# Reading a nanobody interface on CheX

The surface this nanobody covers on the chemotaxis protein CheX, from Eubacteriales, is mostly helical, with a short adjoining loop. It mixes methionines and other hydrophobic side chains with polar and acidic ones. All structures and binding effects here are computed, not measured in a laboratory.

Target sequence: MDANHVNPFLRAVELVLGQLGISDIKKGEVKVKDEMYVDRDITAFLGIVGEVKGNVFYSFDFQTAIKIVSCMVGMPVTELREFERSALAELANMITGNAVGGLKGFRDLDITPPSVIMGHDIFFVMGTVPTLMISIESSVGVIEVNFGLES

Starting nanobody: QVQLQESGGGLVQAGGSLRLSCAASGGAFFLLDMAWFRQAPGKAREFAAGITAGSGRTDYEDSVKGRFTISRDNAKNTMYLQMNSLKPEDTAVYYCAAEFPFLRRNIRVEENYDYWGKGTQVTVSS

Structure prediction before any mutation:
Amino acid sequence: MDANHVNPFLRAVELVLGQLGISDIKKGEVKVKDEMYVDRDITAFLGIVGEVKGNVFYSFDFQTAIKIVSCMVGMPVTELREFERSALAELANMITGNAVGGLKGFRDLDITPPSVIMGHDIFFVMGTVPTLMISIESSVGVIEVNFGLES
Amino acid sequence: QVQLQESGGGLVQAGGSLRLSCAASGGAFFLLDMAWFRQAPGKAREFAAGITAGSGRTDYEDSVKGRFTISRDNAKNTMYLQMNSLKPEDTAVYYCAAEFPFLRRNIRVEENYDYWGKGTQVTVSS
Repeated sequence: MDANHVNPFLRAVELVLGQLGISDIKKGEVKVKDEMYVDRDITAFLGIVGEVKGNVFYSFDFQTAIKIVSCMVGMPVTELREFERSALAELANMITGNAVGGLKGFRDLDITPPSVIMGHDIFFVMGTVPTLMISIESSVGVIEVNFGLES
Repeated sequence: QVQLQESGGGLVQAGGSLRLSCAASGGAFFLLDMAWFRQAPGKAREFAAGITAGSGRTDYEDSVKGRFTISRDNAKNTMYLQMNSLKPEDTAVYYCAAEFPFLRRNIRVEENYDYWGKGTQVTVSS
């Protein structure tokens, strides 16, 4: 697992959340996992294709998710309905788009449309093993990033 | 929540120019699709110009192409409409509109816009 993939994603999260006025962005735990497993309340995910390929998952607890969407739309949000879930999909798209620009030495990278799943105890079968997990701390809570990228 | 305020309207002679501004607050400006709509006396409100979030792709109603230029400055949370070669038929109340295009995107469609300013009058005399 290439630790050089960590910094582009951390910087992308810091950039995008910073534009939303979300502060105190800090790298928490970094773990290598044998399987892709997420146990939060909502996960936005998409693929990276090209010279680097794989999947990236952004997982949030409910309270963190509604705080982020509230920052995006400029008013309190209390539910994660279709609109709020689509806002989180756009968040994942923005973060990943910025992160792939930071993957130096690779060309012809593109990202797939994002998807959102609400639920707990989710296992994903991916082509890459192991999975890298980054816990990113912020003023609105933790963003858990799980990804398996291969080049 | 998103709030919009137009400025820059007024009285101008035909052939003249005006620049409208729309200041936005209360939300992430860089995420908004934005547009100008106008309503001439006795007529329905119609699309004049639009600009997308992100890419900043623009679109114009046929009668204003080449004369109007829409732009945005995300650092100032402001959208602009530069109106050149103004004609009497450009006389209207001009409305700033905005929406988060998370579910769908069509910058020409009035019904997609959730946030509206109160409008600014543009009057073009002959």

Numbering is sequential along each chain, without an antibody numbering scheme. The binder's Q1 and A28 make backbone hydrogen bonds to target G74 and M72, respectively. Its CDR1 loop also contributes F30 and L31, while CDR3 brings F100, F102 and L103 around target F83. Each round modifies the parent sequence, meaning the best design so far.

## Round 1: F30I

Does F30I compromise recognition of the target?

Result: Yes, predicted recognition is severely compromised. In the parent, this CDR1 phenylalanine rests against target Q19 and L20. With isoleucine, no reliable binding arrangement emerges, perhaps because a shorter, branched side chain cannot cover the same surface.

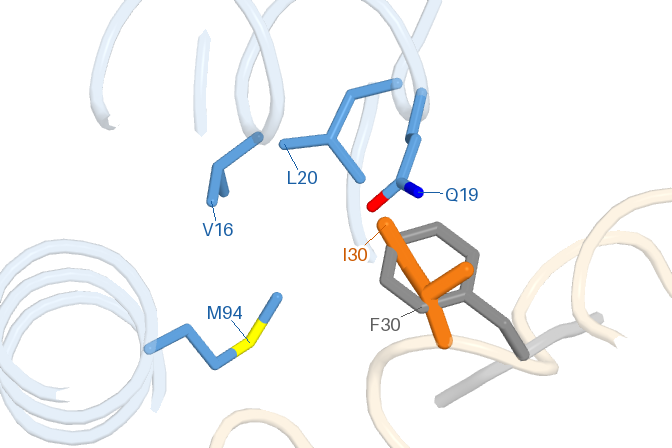
F30I near target V16, Q19, L20 and M94, with the old side chain gray, the new one orange and target residues blue. These views use one predicted model apiece and draw its polar contacts as dashes; the text follows the consensus of the predictions, so the two can differ.

## Round 2: F100W

What does F100W do to the binder's affinity?

Result: It sharply lowers predicted affinity. F100, in CDR3, nestles against target M72, V73 and F83. Tryptophan is also aromatic, but the variant cannot be placed with confidence, suggesting that the double ring fits this hydrophobic patch poorly.

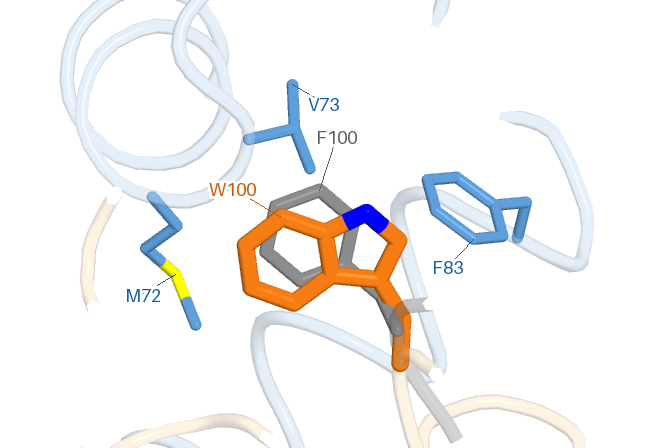
F100W beside target M72, V73 and F83.

## Round 3: E99L and P101L

If the binder carried E99L and P101L, would binding get stronger?

Result: Yes, it is predicted to strengthen. Neither original CDR3 residue holds a steady target contact, nor does L99. L101, however, lies against target E90, and binder R104 gains a salt bridge to that glutamate. Meanwhile, F100 and F102 lose contact with target M72, and L103 with target E82.

Removing a rigid proline may let the loop resettle, and removing a negative charge may ease its approach to an acidic surface. Neither replacement can be credited alone. Both enter the parent sequence.

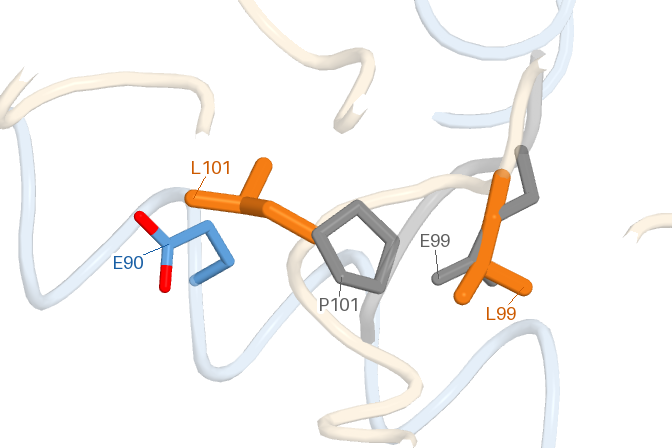
P101L and E99L, with target E90.

## Round 4: F30I and L101F

Does a variant with F30I and L101F retain, exceed or fall short of the parent's binding?

Result: It falls far short in the prediction. The parent's F30 touches target Q19, L20 and M94, and its L101 touches target E90, whereas the variant has no dependable placement. F30I was already damaging alone, so this says little about L101F.

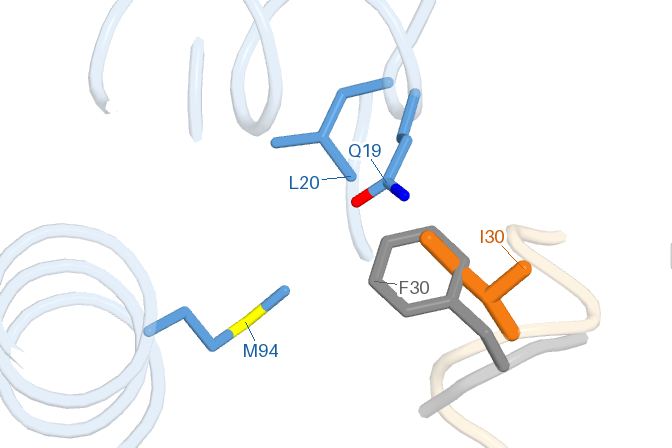
F30I beside target Q19, L20 and M94.

## Round 5: F102Y

Should I prioritize F102Y when choosing binders to make?

Result: No, predicted binding falls steeply. This CDR3 ring sits against target F83, S86, A87 and E90. Tyrosine adds only a hydroxyl, yet no convincing complex forms. The site may lack room or a hydrogen-bond partner for that group.

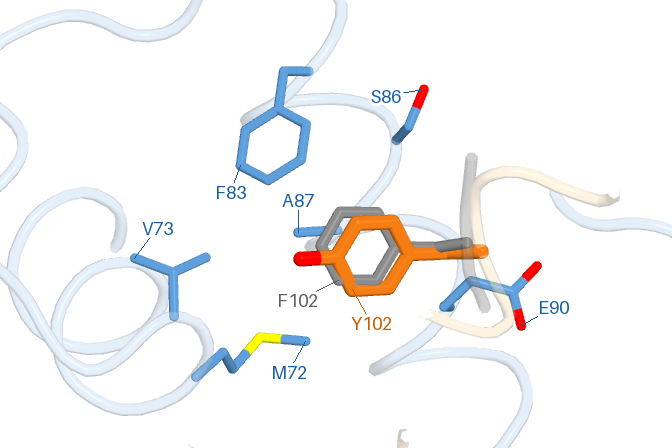
F102Y among target M72, V73, F83, S86, A87 and E90.

## Round 6: G26Y

Does G26Y compromise recognition of CheX?

Result: Yes, the predicted loss is large. G26, in CDR1, only grazes target V73 and G74. Tyrosine presses against both and hydrogen-bonds to the backbone of target M72. However, binder A28 loses its backbone bond and packing with M72, and binder Q1 loses contact with target M75. The new contacts apparently cost more than they supply.

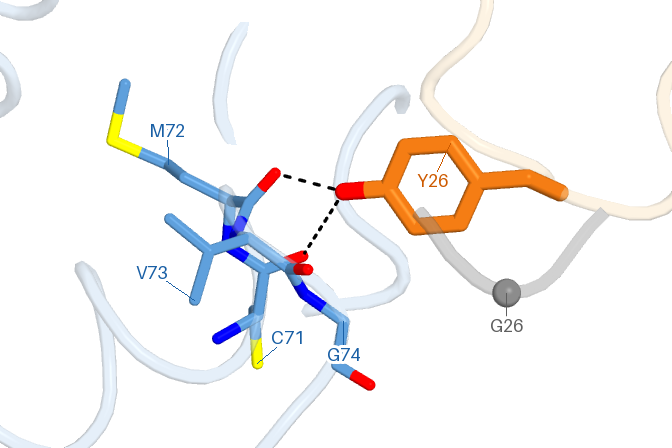
G26Y beside target C71, M72, V73 and G74.

## Round 7: Y113F and D114A

What do Y113F and D114A do to affinity?

Result: Nothing meaningful; predicted affinity holds steady. These replacements remove a hydroxyl and a negative charge late in CDR3. Neither position has a lasting target contact before or after, which probably explains the indifference. The parent sequence stays.

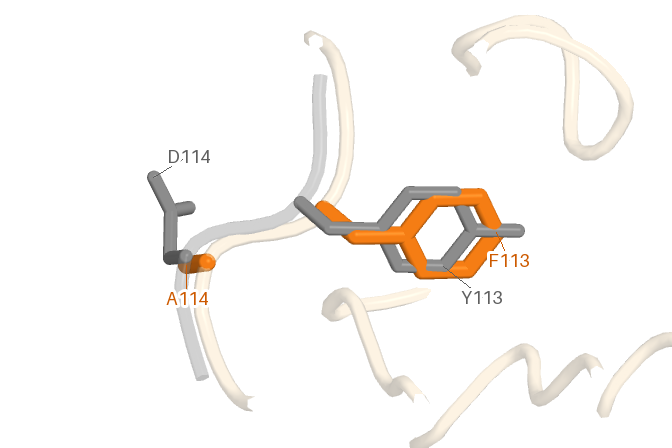
Y113F and D114A, with no target residue close enough to draw.

## Round 8: L31G and F102I

With L31G and F102I, would binding get stronger?

Result: No, it is expected to weaken greatly. L31, in CDR1, normally meets target M72 and M94, while F102 meets target F83, S86, A87 and E90. The variant has no reliable placement. Both replacements remove hydrophobic surface, so either or both could be responsible.

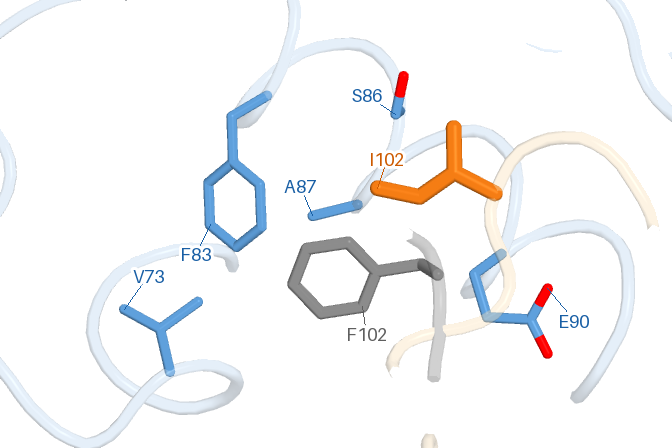
F102I near target V73, F83, S86, A87 and E90.

## Round 9: D114A

Does D114A alone retain, exceed or fall short of the parent's binding?

Result: It retains about the same predicted binding. Neither aspartate nor alanine engages the target steadily. Together with round 7, this suggests that Y113F also has little effect. The parent is unchanged.

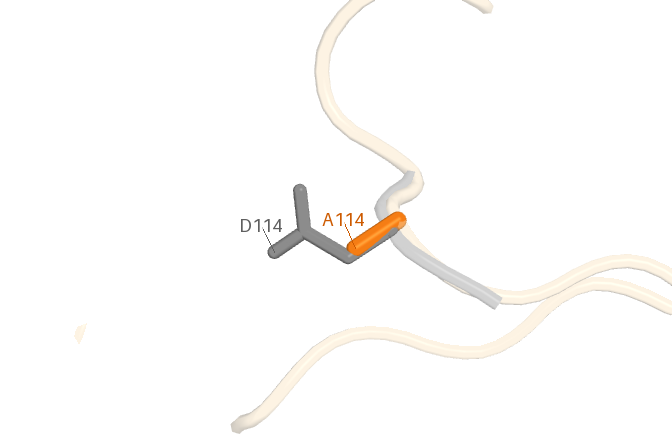
D114A, with no target residue within drawing range.

## Round 10: L31I and F102R

Should I prioritize L31I with F102R?

Result: No, computed binding drops sharply. The binder shifts: I31 keeps target M72 but trades M94 for A87 and E90, and F30 gains target L91. R102 merely brushes target F83. Binder Q1 loses its hold on target G74 and M75, and the R104 salt bridge disappears. A charged, flexible arginine probably substitutes poorly for the ring, although L31I may contribute.

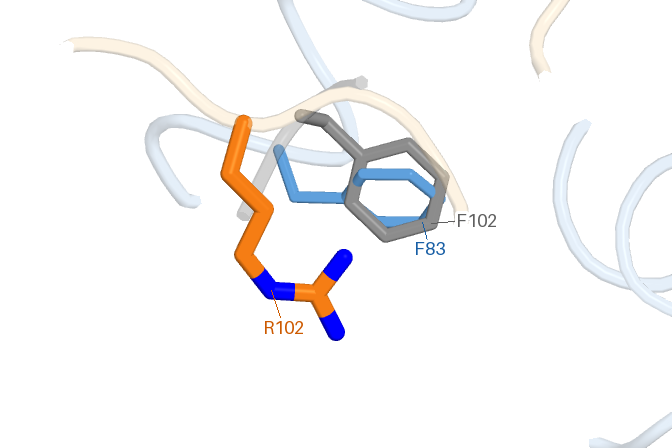
F102R near target F83, with the old binder laid onto the new pose.

## Round 11: A53G

Does A53G compromise recognition?

Result: No, predicted recognition improves. This CDR2 position makes no steady target contact as alanine or glycine, so contacts do not explain the gain. Extra backbone freedom is one possibility. A53G joins E99L and P101L in the parent sequence.

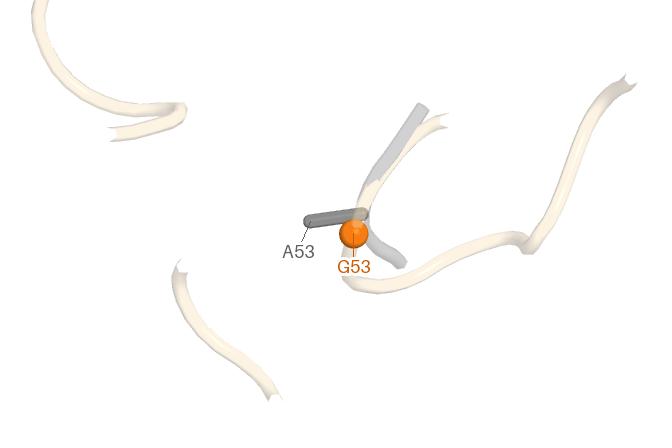
A53G, with no target residue near enough to show.

## Round 12: F100V

What does F100V do to affinity?

Result: It lowers predicted affinity greatly. F100 now rests on target V73 and F83, and with valine the complex becomes uncertain. Since the larger tryptophan also fared badly, shape seems to matter here beyond hydrophobicity.

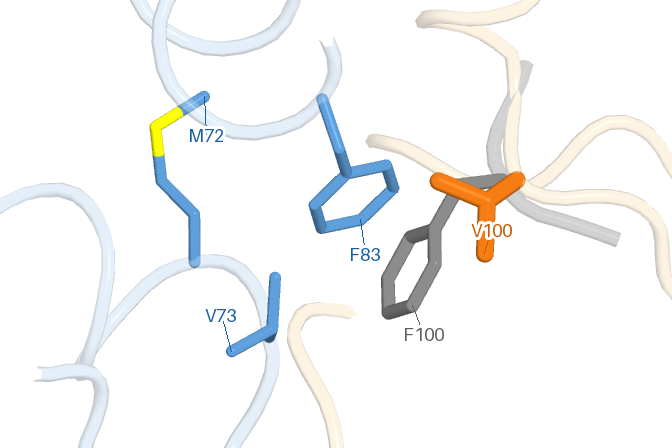
F100V beside target M72, V73 and F83.

## Round 13: L101R

If the binder carried L101R, would binding get stronger?

Result: No, it is predicted to weaken. Where leucine lies against target E90, arginine forms a salt bridge with it, but binder R104 loses its own. The arginines may compete for one partner, so the binder gives up leucine's packing without a net gain in charge pairing.

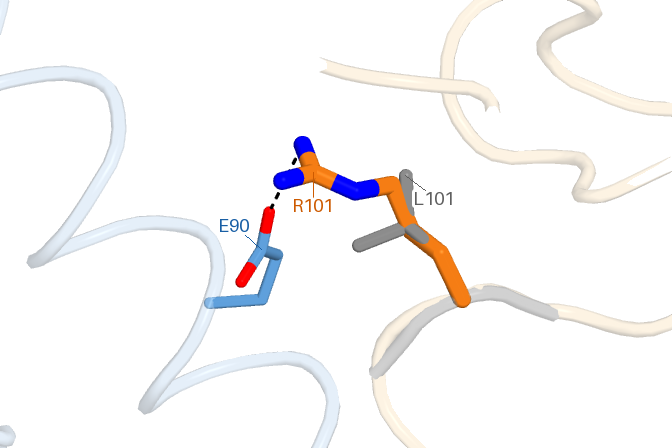
L101R beside target E90.

## Round 14: F102Q

Does F102Q retain, exceed or fall short of the parent's binding?

Result: Its modelled binding falls far short. The ring's contacts with target F83, S86, A87 and E90 vanish, glutamine finds no steady partner, and the binder sits differently. Like the earlier replacements here, this suggests a need for a flat, nonpolar side chain.

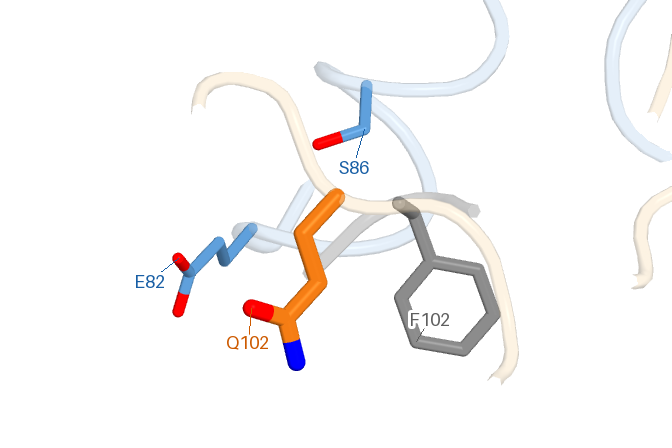
F102Q near target E82 and S86, with the old binder laid onto the new pose.

## Round 15: F100P

Should I prioritize F100P?

Result: No, expected binding falls heavily. Proline removes the ring that meets target V73 and F83, and no trustworthy arrangement emerges. It may also constrain CDR3 unfavorably.

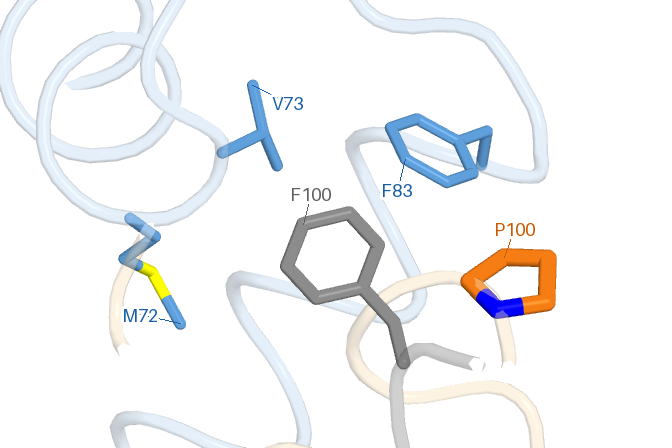
F100P near target M72, V73 and F83, with the variant laid onto the earlier design's pose.

## Round 16: G27D and L101I

Do G27D and L101I compromise recognition?

Result: Yes, predicted recognition suffers severely. G27, in CDR1, skims target M72, V73 and G74, while L101 contacts target E90. The variant cannot be positioned confidently. Aspartate may crowd a close, uncharged surface, or isoleucine's branching may disturb CDR3; the pair leaves the cause open.

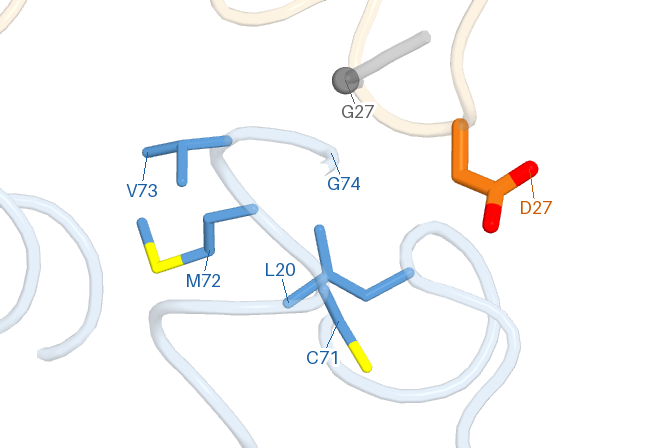
G27D near target L20, C71, M72, V73 and G74, with the variant laid onto the earlier design's pose.

## What CheX wants from a binder

The best design comes from round 11 and carries A53G, E99L and P101L. Its interface is confidently modelled, and its predicted binding is far better than that of the start.

Final nanobody: QVQLQESGGGLVQAGGSLRLSCAASGGAFFLLDMAWFRQAPGKAREFAAGITGGSGRTDYEDSVKGRFTISRDNAKNTMYLQMNSLKPEDTAVYYCAALFLFLRRNIRVEENYDYWGKGTQVTVSS

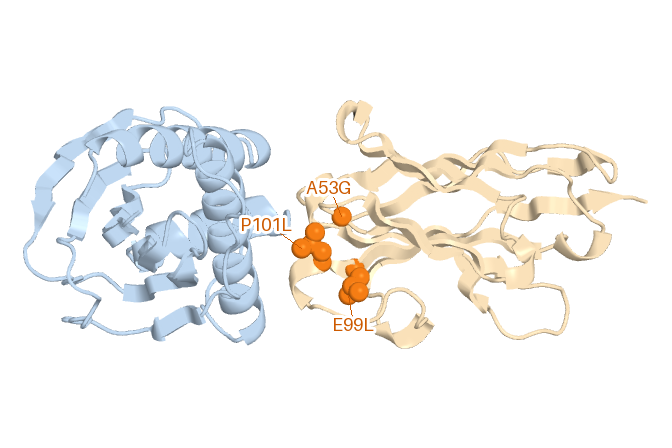
The final complex, with the target pale blue, the binder pale orange and side chains that differ from the start as orange spheres.

The predictions favor three binder phenylalanines: F30 against target Q19, L20 and M94; F100 against V73 and F83; and F102 against F83, S86, A87 and E90. Binder L31 and L103 add hydrophobic contacts with the target's methionines and F83, respectively, though neither is tested alone. At target E90, the favored arrangement pairs packing from L101 with a salt bridge from R104.

The predictions also favor keeping the backbone bonds from binder Q1 and A28, with glycine at 26 and possibly 27. Away from the contacts, they favor glycine at 53 and tolerate Y113F and D114A. They argue against replacing the three phenylalanines, even with the other aromatics tried, against bulk at 26, and against a competing arginine at 101.